The target is a cyclophilin TM1367-like domain-containing protein from Desulfarculaceae.

Target sequence: MPTPVRLVIEGLELLGHLDESPAGRALAVRLPLAWSAQRWGREYYGPLDQPVGEPAGEGRQEMAVGELAYHPESGLLCLFFGPTPMSRGDEPRAAFPVLPVGKLEGDWEALAALGPQAEGRLEAR

Starting binder: DEEYKEQFNKLGFVVEELDLEKGILTLRSKDNPEVSLKITVKDGELSMKYKGMNSEDKSKAMSALPTFLTILKKEKQ

This is the structural model for those sequences.
């Protein structure tokens, strides 16, 4: 079963789930996780406060609005909420292949109004 | 001044090789010459080869990579 989660980031709350992929489960067993993110277009990405291993999976660059992804070699968590500088159209697009791990819903314009860096926390709910 | 080079330098790397037409970027650690990352973008596909990098090295280098790729796309082969 997917793991229900919330992301609290600079006072905003986004609700969703981690999926049952190896990467999604690797994150889930280590919740709560602190996240130090930086902005890149309509993406926040950055390291987690503790390691989650290098789970198996096939990465992709094409993402959906609200999608969480993880890059195991660097330990970066990514949240996509709209186009990035690498997008070919209106789709979110990662700079390099990342493992999808789940999806959030929330107020994307409020998220877009945050600054170039943001501190967050991913929690089980 | 090229913002991405300053970003990599602040993170402890120098740009050892840059060839925008061939899509090659090589980063080398300032403090440990055995630590490097080679990035190749060919036919729209990115490949990365790490040498001697621990998790922290990879996190730092990869955190600056989106800025470089944005600039590479604008200056497109």
């Amino acid at each position: 079963m997917p793991t229900p989660v919330r992301l609290v980031i600079e006072g905003l709350e986004l609700l969703g789930h981690l999926d049952e992929s190896p990467a999604g489960r690797a994150l889930a067993v280590r919740l709560p996780l602190a996240w130090s993110a930086q902005r890149w277009g309509r993406e926040y990405y950055g390291p987690l406060d503790q390691p989650v291993g290098e789970p198996a999976g096939e990465g992709r660059q094409e993402m959906a609005v609200g999608e969480l992804a993880y890059h195991p070699e660097s330990g970066l968590l990514c949240l996509f909420f709209g186009p990035t500088p690498m997008s070919r159209g209106d789709e979110p697009r990662a700079a390099f292949p990342v493992l999808p791990v789940g999806k959030l819903e929330g107020d994307w314009e409020a998220l877009a109004a945050l600054g170039p860096q943001a501190e967050g926390r991913l929690e089980a709910r | 001044d090229e913002e991405y080079k300053e970003q990599f330098n602040k993170l402890g790397f120098v740009v050892e090789e840059l060839d925008l037409e061939k899509g090659i970027l090589t980063l080398r650690s300032k403090d440990n010459p055995e630590v490097s990352l080679k990035i190749t973008v060919k036919d729209g596909e990115l490949s990365m080869k790490y040498k001697g990098m621990n998790s922290e090295d990879k996190s730092k280098a990869m955190s600056a990579l989106p800025t470089f790729l944005t600039i590479l796309k604008k200056e497109k082969q």

All structures and effects on binding described here are computed predictions, not measurements.

Q: With the starting binder as the template, what does p.Pro66Tyr/p.Lys73Tyr do in its second helix?

A: Predicted binding is weaker. Tyr66 keeps proline's contacts with target Trp40, Tyr45 and Ala95, adding Phe96 and a hydrogen bond to Glu43. However, Tyr73 loses lysine's hydrogen bonds to the target backbone at Pro85 and Ser87, and binder Ser63 loses its backbone bond to target Tyr45. These losses may outweigh the gains.

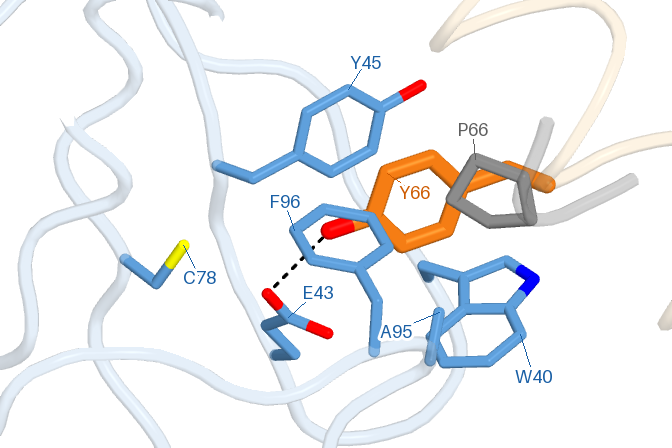
Replacement p.Pro66Tyr, with the old side chain gray, the new one orange, and target residues including Trp40, Glu43 and Tyr45 blue. Each close-up shows one of several predicted models, with close polar atoms joined by dashes; the text follows the consensus of the predictions, so the two can differ.

Q: How does p.Met62Val/p.Ser63Asp, in the same helix, fare?

A: The modelled interface deteriorates sharply. In the template, Met62 rests against target Ser74 and Phe96, and Ser63 bonds to target Tyr45. The new design cannot be placed reliably, so its contacts cannot show which replacement is responsible.

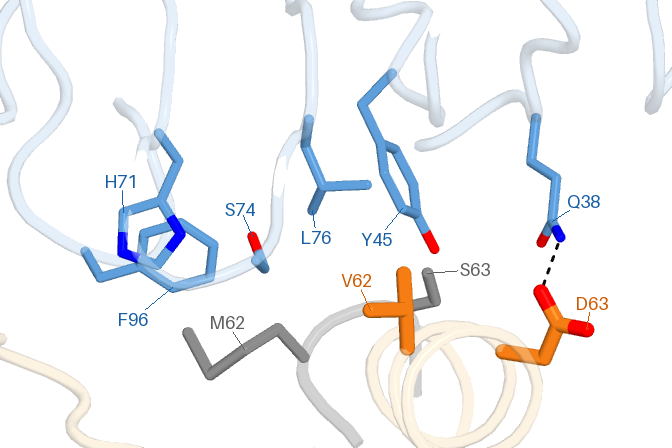
Replacements p.Met62Val/p.Ser63Asp with target Gln38, Tyr45, Leu76 and Phe96.

Q: What follows from p.Tyr50Phe/p.Lys73Ile, in the binder's fourth strand and second helix?

A: The modelled interaction gets weaker. Phe50 still touches target Glu73 but lacks the hydroxyl that bonded to it. Ile73 keeps contact with target Met86 but cannot donate lysine's hydrogen bonds. Either polar loss could matter.

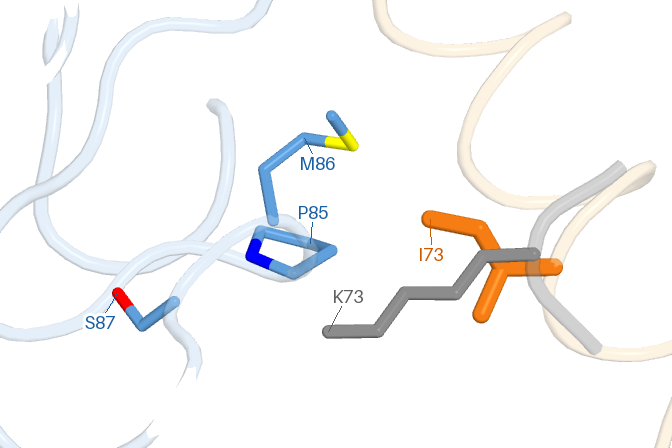
Replacement p.Lys73Ile beside target Pro85, Met86 and Ser87.

Q: What happens when p.Leu46Glu/p.Met62Asp puts acids in that strand and helix?

A: Predicted binding is much weaker, and no dependable arrangement of the complex emerges. Binder Leu46 only grazes target Ala95, whereas Met62 lies against target Phe96. Burying a carboxylate beside that ring is probably costly, though Glu46 may contribute.

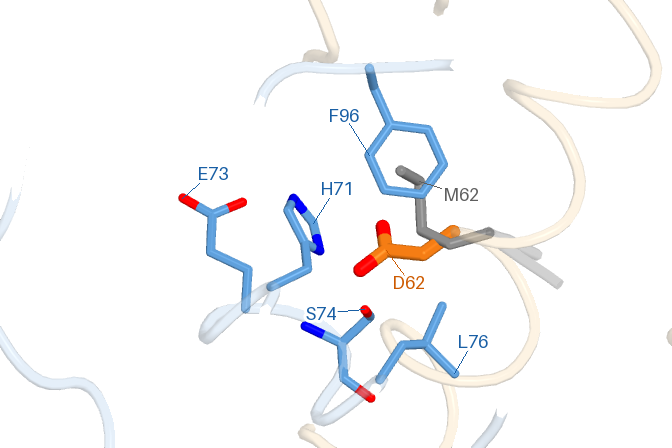
Replacement p.Met62Asp, overlaid on the template's pose, near target Ser74, Leu76 and Phe96.

Q: How does p.Tyr50Phe/p.Lys58Gln, again spanning strand and helix, compare with the template?

A: The modelled interaction gets far weaker, leaving the binder's placement uncertain. Template residues Tyr50 and Lys58 both meet target Glu73. Removing a hydroxyl and a positive charge together plausibly leaves that acid poorly partnered.

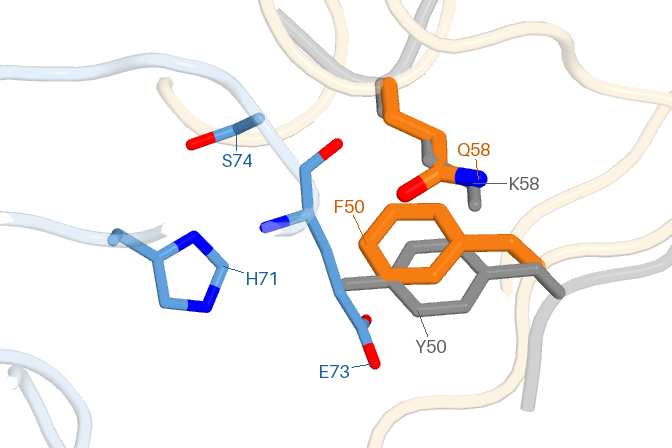
Replacements p.Tyr50Phe/p.Lys58Gln, overlaid on the template's pose, with target His71, Glu73 and Ser74.

Q: What does p.Gln7Lys/p.Pro66Lys, adding a lysine to each of the first two helices, do?

A: The modelled interface improves, and this design becomes the template. Lys66 retains proline's contacts, reaches target Phe96 and forms a salt bridge with target Glu43. Its hydrocarbon stem seems to suit the aromatic surface while its tip meets the acid. Nearby contacts shift: binder Met62 and Leu69 gain target Leu76 and Trp40 respectively, while Tyr50 loses its hydrogen bond. Lys7 has no lasting contact, making Lys66 the likelier cause, though it is not tested alone.

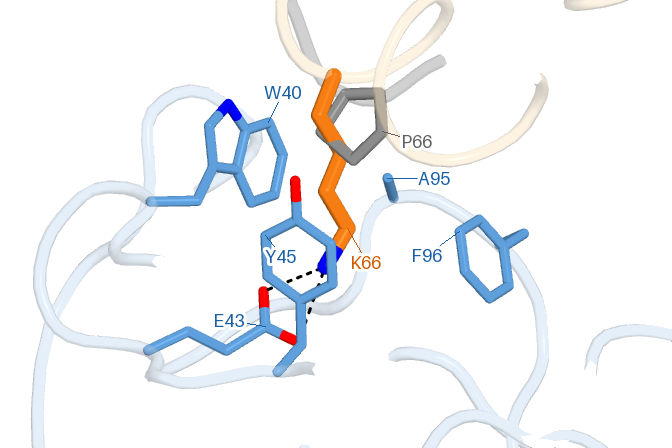
Replacement p.Pro66Lys among target Trp40, Glu43, Tyr45, Ala95 and Phe96.

Q: How does this template respond to p.Met62Tyr/p.Lys73Tyr in its second helix?

A: Predicted binding is much weaker. Tyr62 gains a hydrogen bond to target Glu73 but leaves Leu76, and binder Lys58 loses target Ser74. Lys73, touching only target Pro85 in this template, gives way to a ring that also reaches Met86. Extra bulk or lost charge may outweigh the added contacts.

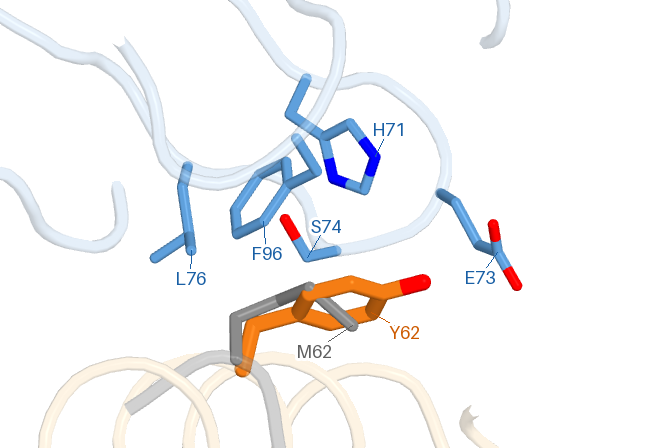
Replacement p.Met62Tyr with target His71, Glu73, Leu76 and Phe96.

Q: What is the effect of p.Lys58Arg/p.Lys73Glu, which exchanges two lysines along that helix?

A: The modelled interaction gets weaker. Contacts do not explain this, since both positions keep their partners. Arg58 preserves the charge, so the reversal at binder position 73 is the more natural suspect.

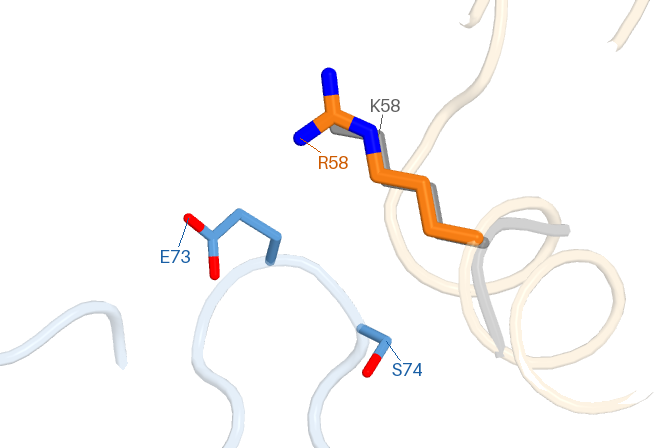
Replacement p.Lys58Arg beside target Glu73 and Ser74.

Q: What comes of p.Leu46Val/p.Lys73Arg, in the fourth strand and second helix?

A: Predicted binding is stronger, and both replacements enter the template. Arg73 keeps lysine's contact with target Pro85 and adds hydrogen bonds to the backbone of Pro85 and Ser87. Its guanidinium group offers several donors, which probably suits the loop's carbonyls. Val46, like leucine, only brushes the target, although its contribution cannot be excluded.

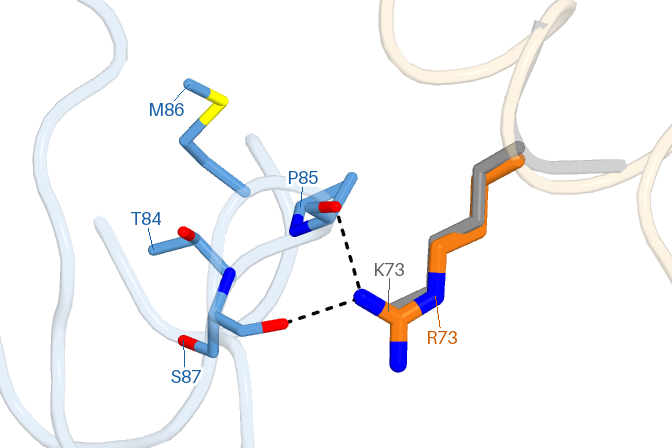
Replacement p.Lys73Arg at the target loop from Thr84 to Ser87.

Q: How does the second helix take p.Lys66Tyr/p.Arg73Tyr?

A: The modelled interface deteriorates greatly. Tyr66 substitutes a hydrogen bond for the salt bridge to target Glu43, while Tyr73 touches target Met86 without arginine's backbone bonds. Binder Ser63 also loses its bond to target Tyr45. Neutral rings appear to be poor substitutes for this pair of flexible cations.

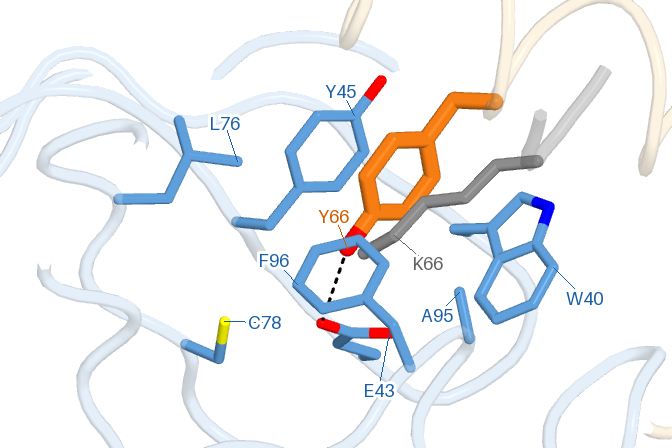
Replacement p.Lys66Tyr among target Trp40, Glu43, Tyr45 and Ala95.

Q: What about p.Ser55Thr/p.Arg73Gln, near opposite ends of that helix?

A: Predicted binding is essentially unchanged, so the template stays. Thr55 trades serine's hydrogen bond to the backbone of target Glu73 for packing against Ser74. Gln73 keeps target Pro85 but loses arginine's bonds. Either these bonds are dispensable or the new packing compensates.

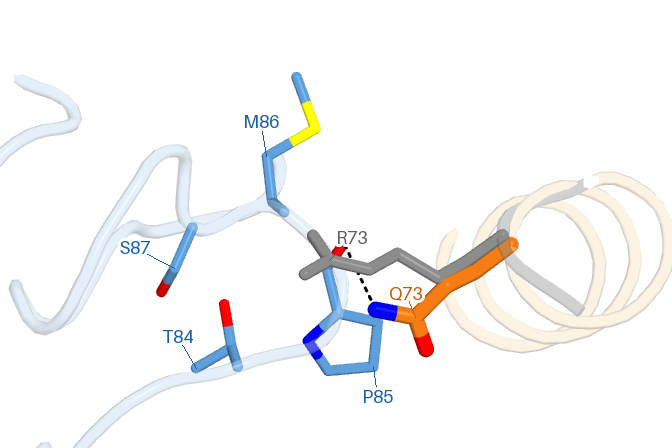
Replacement p.Arg73Gln beside target Pro85, Met86 and Ser87.

Q: What does p.Met62Tyr/p.Lys66Tyr do, with its replacements one helical turn apart?

A: The modelled interaction gets weaker. Tyr62 and Tyr66 hydrogen-bond to target Glu73 and Glu43 respectively, but the target's Leu76 contact and Glu43 salt bridge disappear. Binder Lys58 also leaves target Glu73 and Ser74, suggesting that the rings disturb neighbouring contacts.

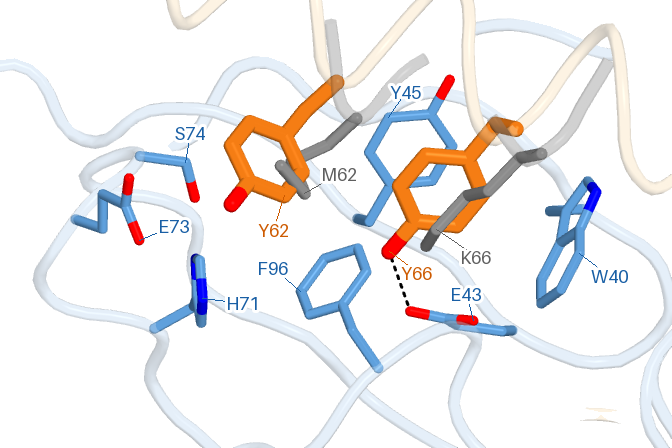
Replacements p.Met62Tyr/p.Lys66Tyr with target Trp40, Glu43, Glu73 and Phe96.

Q: How does p.Ser63Ile/p.Lys66Tyr fare in the same stretch?

A: Predicted binding is far weaker. Ile63 lacks the hydroxyl that bonds serine to target Tyr45, and merely skims the surface. Tyr66 again gives up the salt bridge. New packing elsewhere, including binder Val46 and Leu65 against target Phe96, apparently cannot compensate.

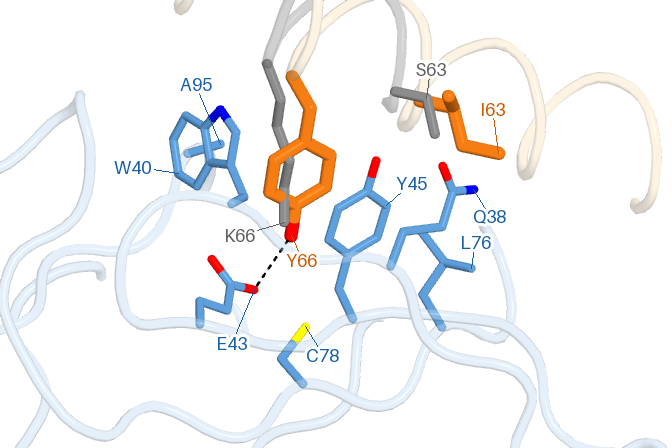
Replacements p.Ser63Ile/p.Lys66Tyr with target Gln38, Trp40, Glu43 and Tyr45.

Q: What follows from p.Ser55Thr/p.Lys58Glu, early in the second helix?

A: The modelled interface deteriorates markedly. Thr55 again exchanges a hydrogen bond for packing, and Glu58 keeps lysine's contacts with target Glu73 and Ser74. Because Thr55 appears earlier in a design that holds level, repulsion between binder Glu58 and target Glu73 is the likelier explanation.

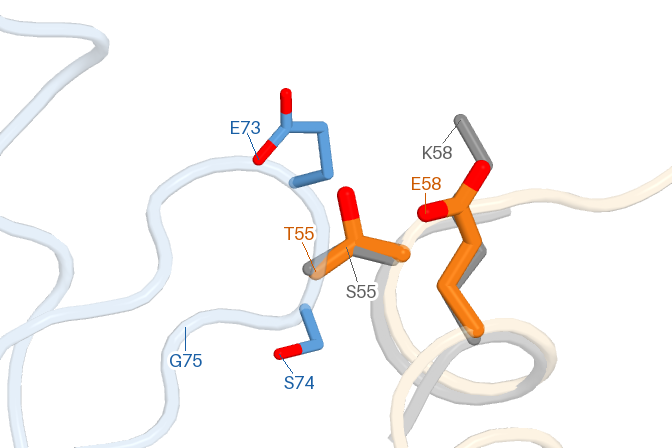
Replacements p.Ser55Thr/p.Lys58Glu beside target Glu73, Ser74 and Gly75.

Q: What happens with p.Met62Tyr/p.Ser63Ile, at adjacent helix positions?

A: Predicted binding is weaker. Tyr62 once more bonds to target Glu73 while abandoning Leu76, and Ile63 forfeits the bond to target Tyr45. All three designs with Tyr62 do worse, hinting that it is too bulky, though each carries another replacement.

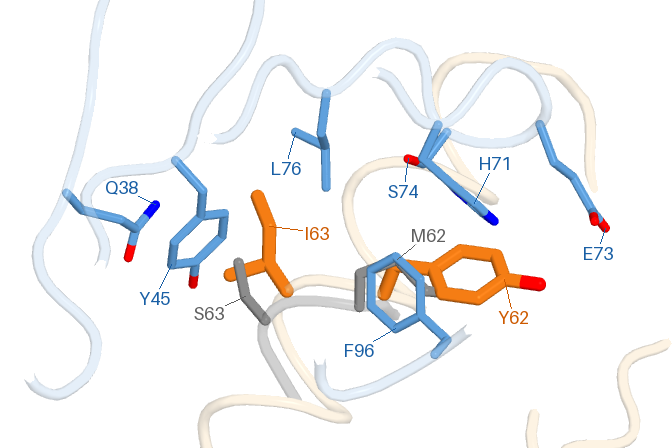
Replacements p.Met62Tyr/p.Ser63Ile with target Tyr45, Glu73, Leu76 and Phe96.

Q: Further along the helix, what does p.Leu65Ile/p.Arg73Glu do?

A: The modelled interaction gets much weaker. Ile65 loses leucine's packing against target Ala95 and scarcely reaches Phe96. Binder Glu73 cannot donate arginine's hydrogen bonds and hardly meets target Pro85. An acid probably suits this loop's carbonyls poorly, and isoleucine's branching may also disfavor the helix.

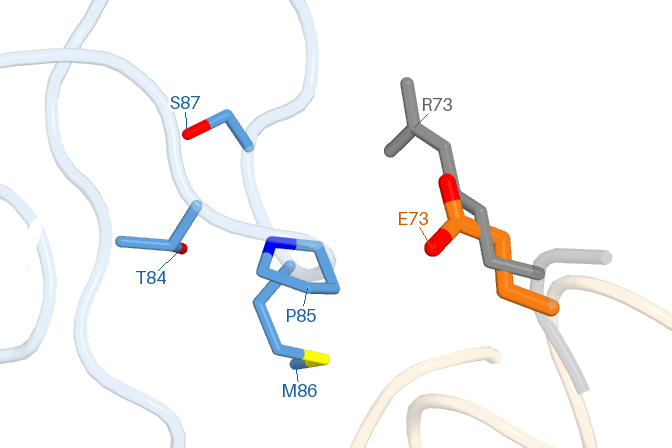
Replacement p.Arg73Glu at the target loop from Thr84 to Ser87.

Q: How does p.Lys66Met/p.Leu69Tyr, on one face of the helix, compare?

A: The modelled interface deteriorates severely. Met66 preserves lysine's packing but not its salt bridge, again pointing to the value of charge. Yet Tyr69 also loses leucine's contacts with target Trp40 and Ala95 while gaining Pro85, so the cause may be shared.

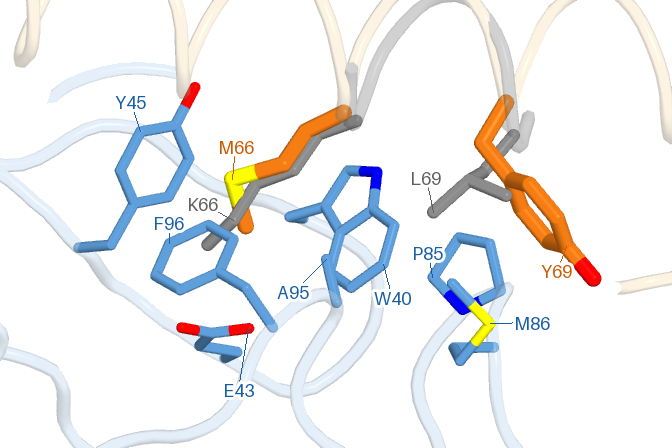
Replacements p.Lys66Met/p.Leu69Tyr with target Trp40, Glu43, Pro85 and Ala95.

Q: What is the effect of p.Ser55Leu/p.Met62Val, both in the second helix?

A: Predicted binding is stronger, making this design the template. Leu55 swaps serine's bond to the target backbone for packing against Ser74. Val62 keeps target Leu76 and Phe96 and exchanges His71 for Tyr45. Binder Ser63 gains a bond to target Gln38, and Leu65 moves from target Ala95 to Phe96. Compact valine may let the helix settle better, though Leu55 could also be responsible. Its presence here suggests that Asp63 is the trouble in the earlier Val62 design, albeit on a different template.

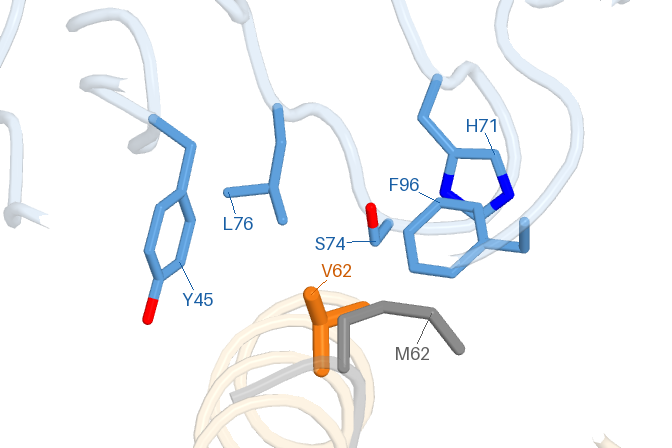
Replacement p.Met62Val among target Tyr45, Leu76 and Phe96.

That design is the best overall. It carries p.Gln7Lys/p.Leu46Val/p.Ser55Leu/p.Met62Val/p.Pro66Lys/p.Lys73Arg, with a confidently modelled interface and much stronger predicted binding than the starting binder.

Final binder: DEEYKEKFNKLGFVVEELDLEKGILTLRSKDNPEVSLKITVKDGEVSMKYKGMNLEDKSKAVSALKTFLTILRKEKQ

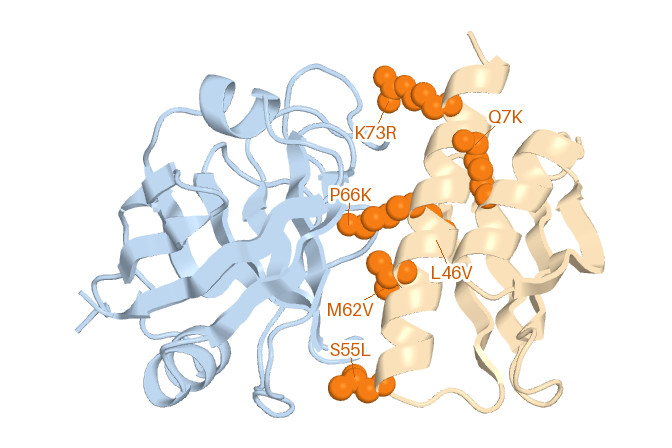
The final complex, with the target pale blue, the binder pale orange and side chains that differ from the start as orange spheres.

The predictions favor an interface carried by the binder's second helix, with positive side chains at three sites: Lys58 beside target Glu73, Lys66 across target Trp40 and Tyr45 to Glu43, and Arg73 at the backbone of target Pro85 and Ser87, although glutamine there is tolerated alongside Thr55. They also favor aliphatic packing, with Leu55 on target Ser74, Val62 and Leu65 around target Phe96, and Leu69 against target Trp40, Met86 and Ala95. A small hydroxyl at binder position 63 serves target Gln38 and Tyr45.

The predictions disfavor designs with acids at binder positions 58, 62, 63 or 73, tyrosine at 62, 66, 69 or 73, or isoleucine at 63. Because the replacements all come in pairs, these preferences for single positions remain inferences.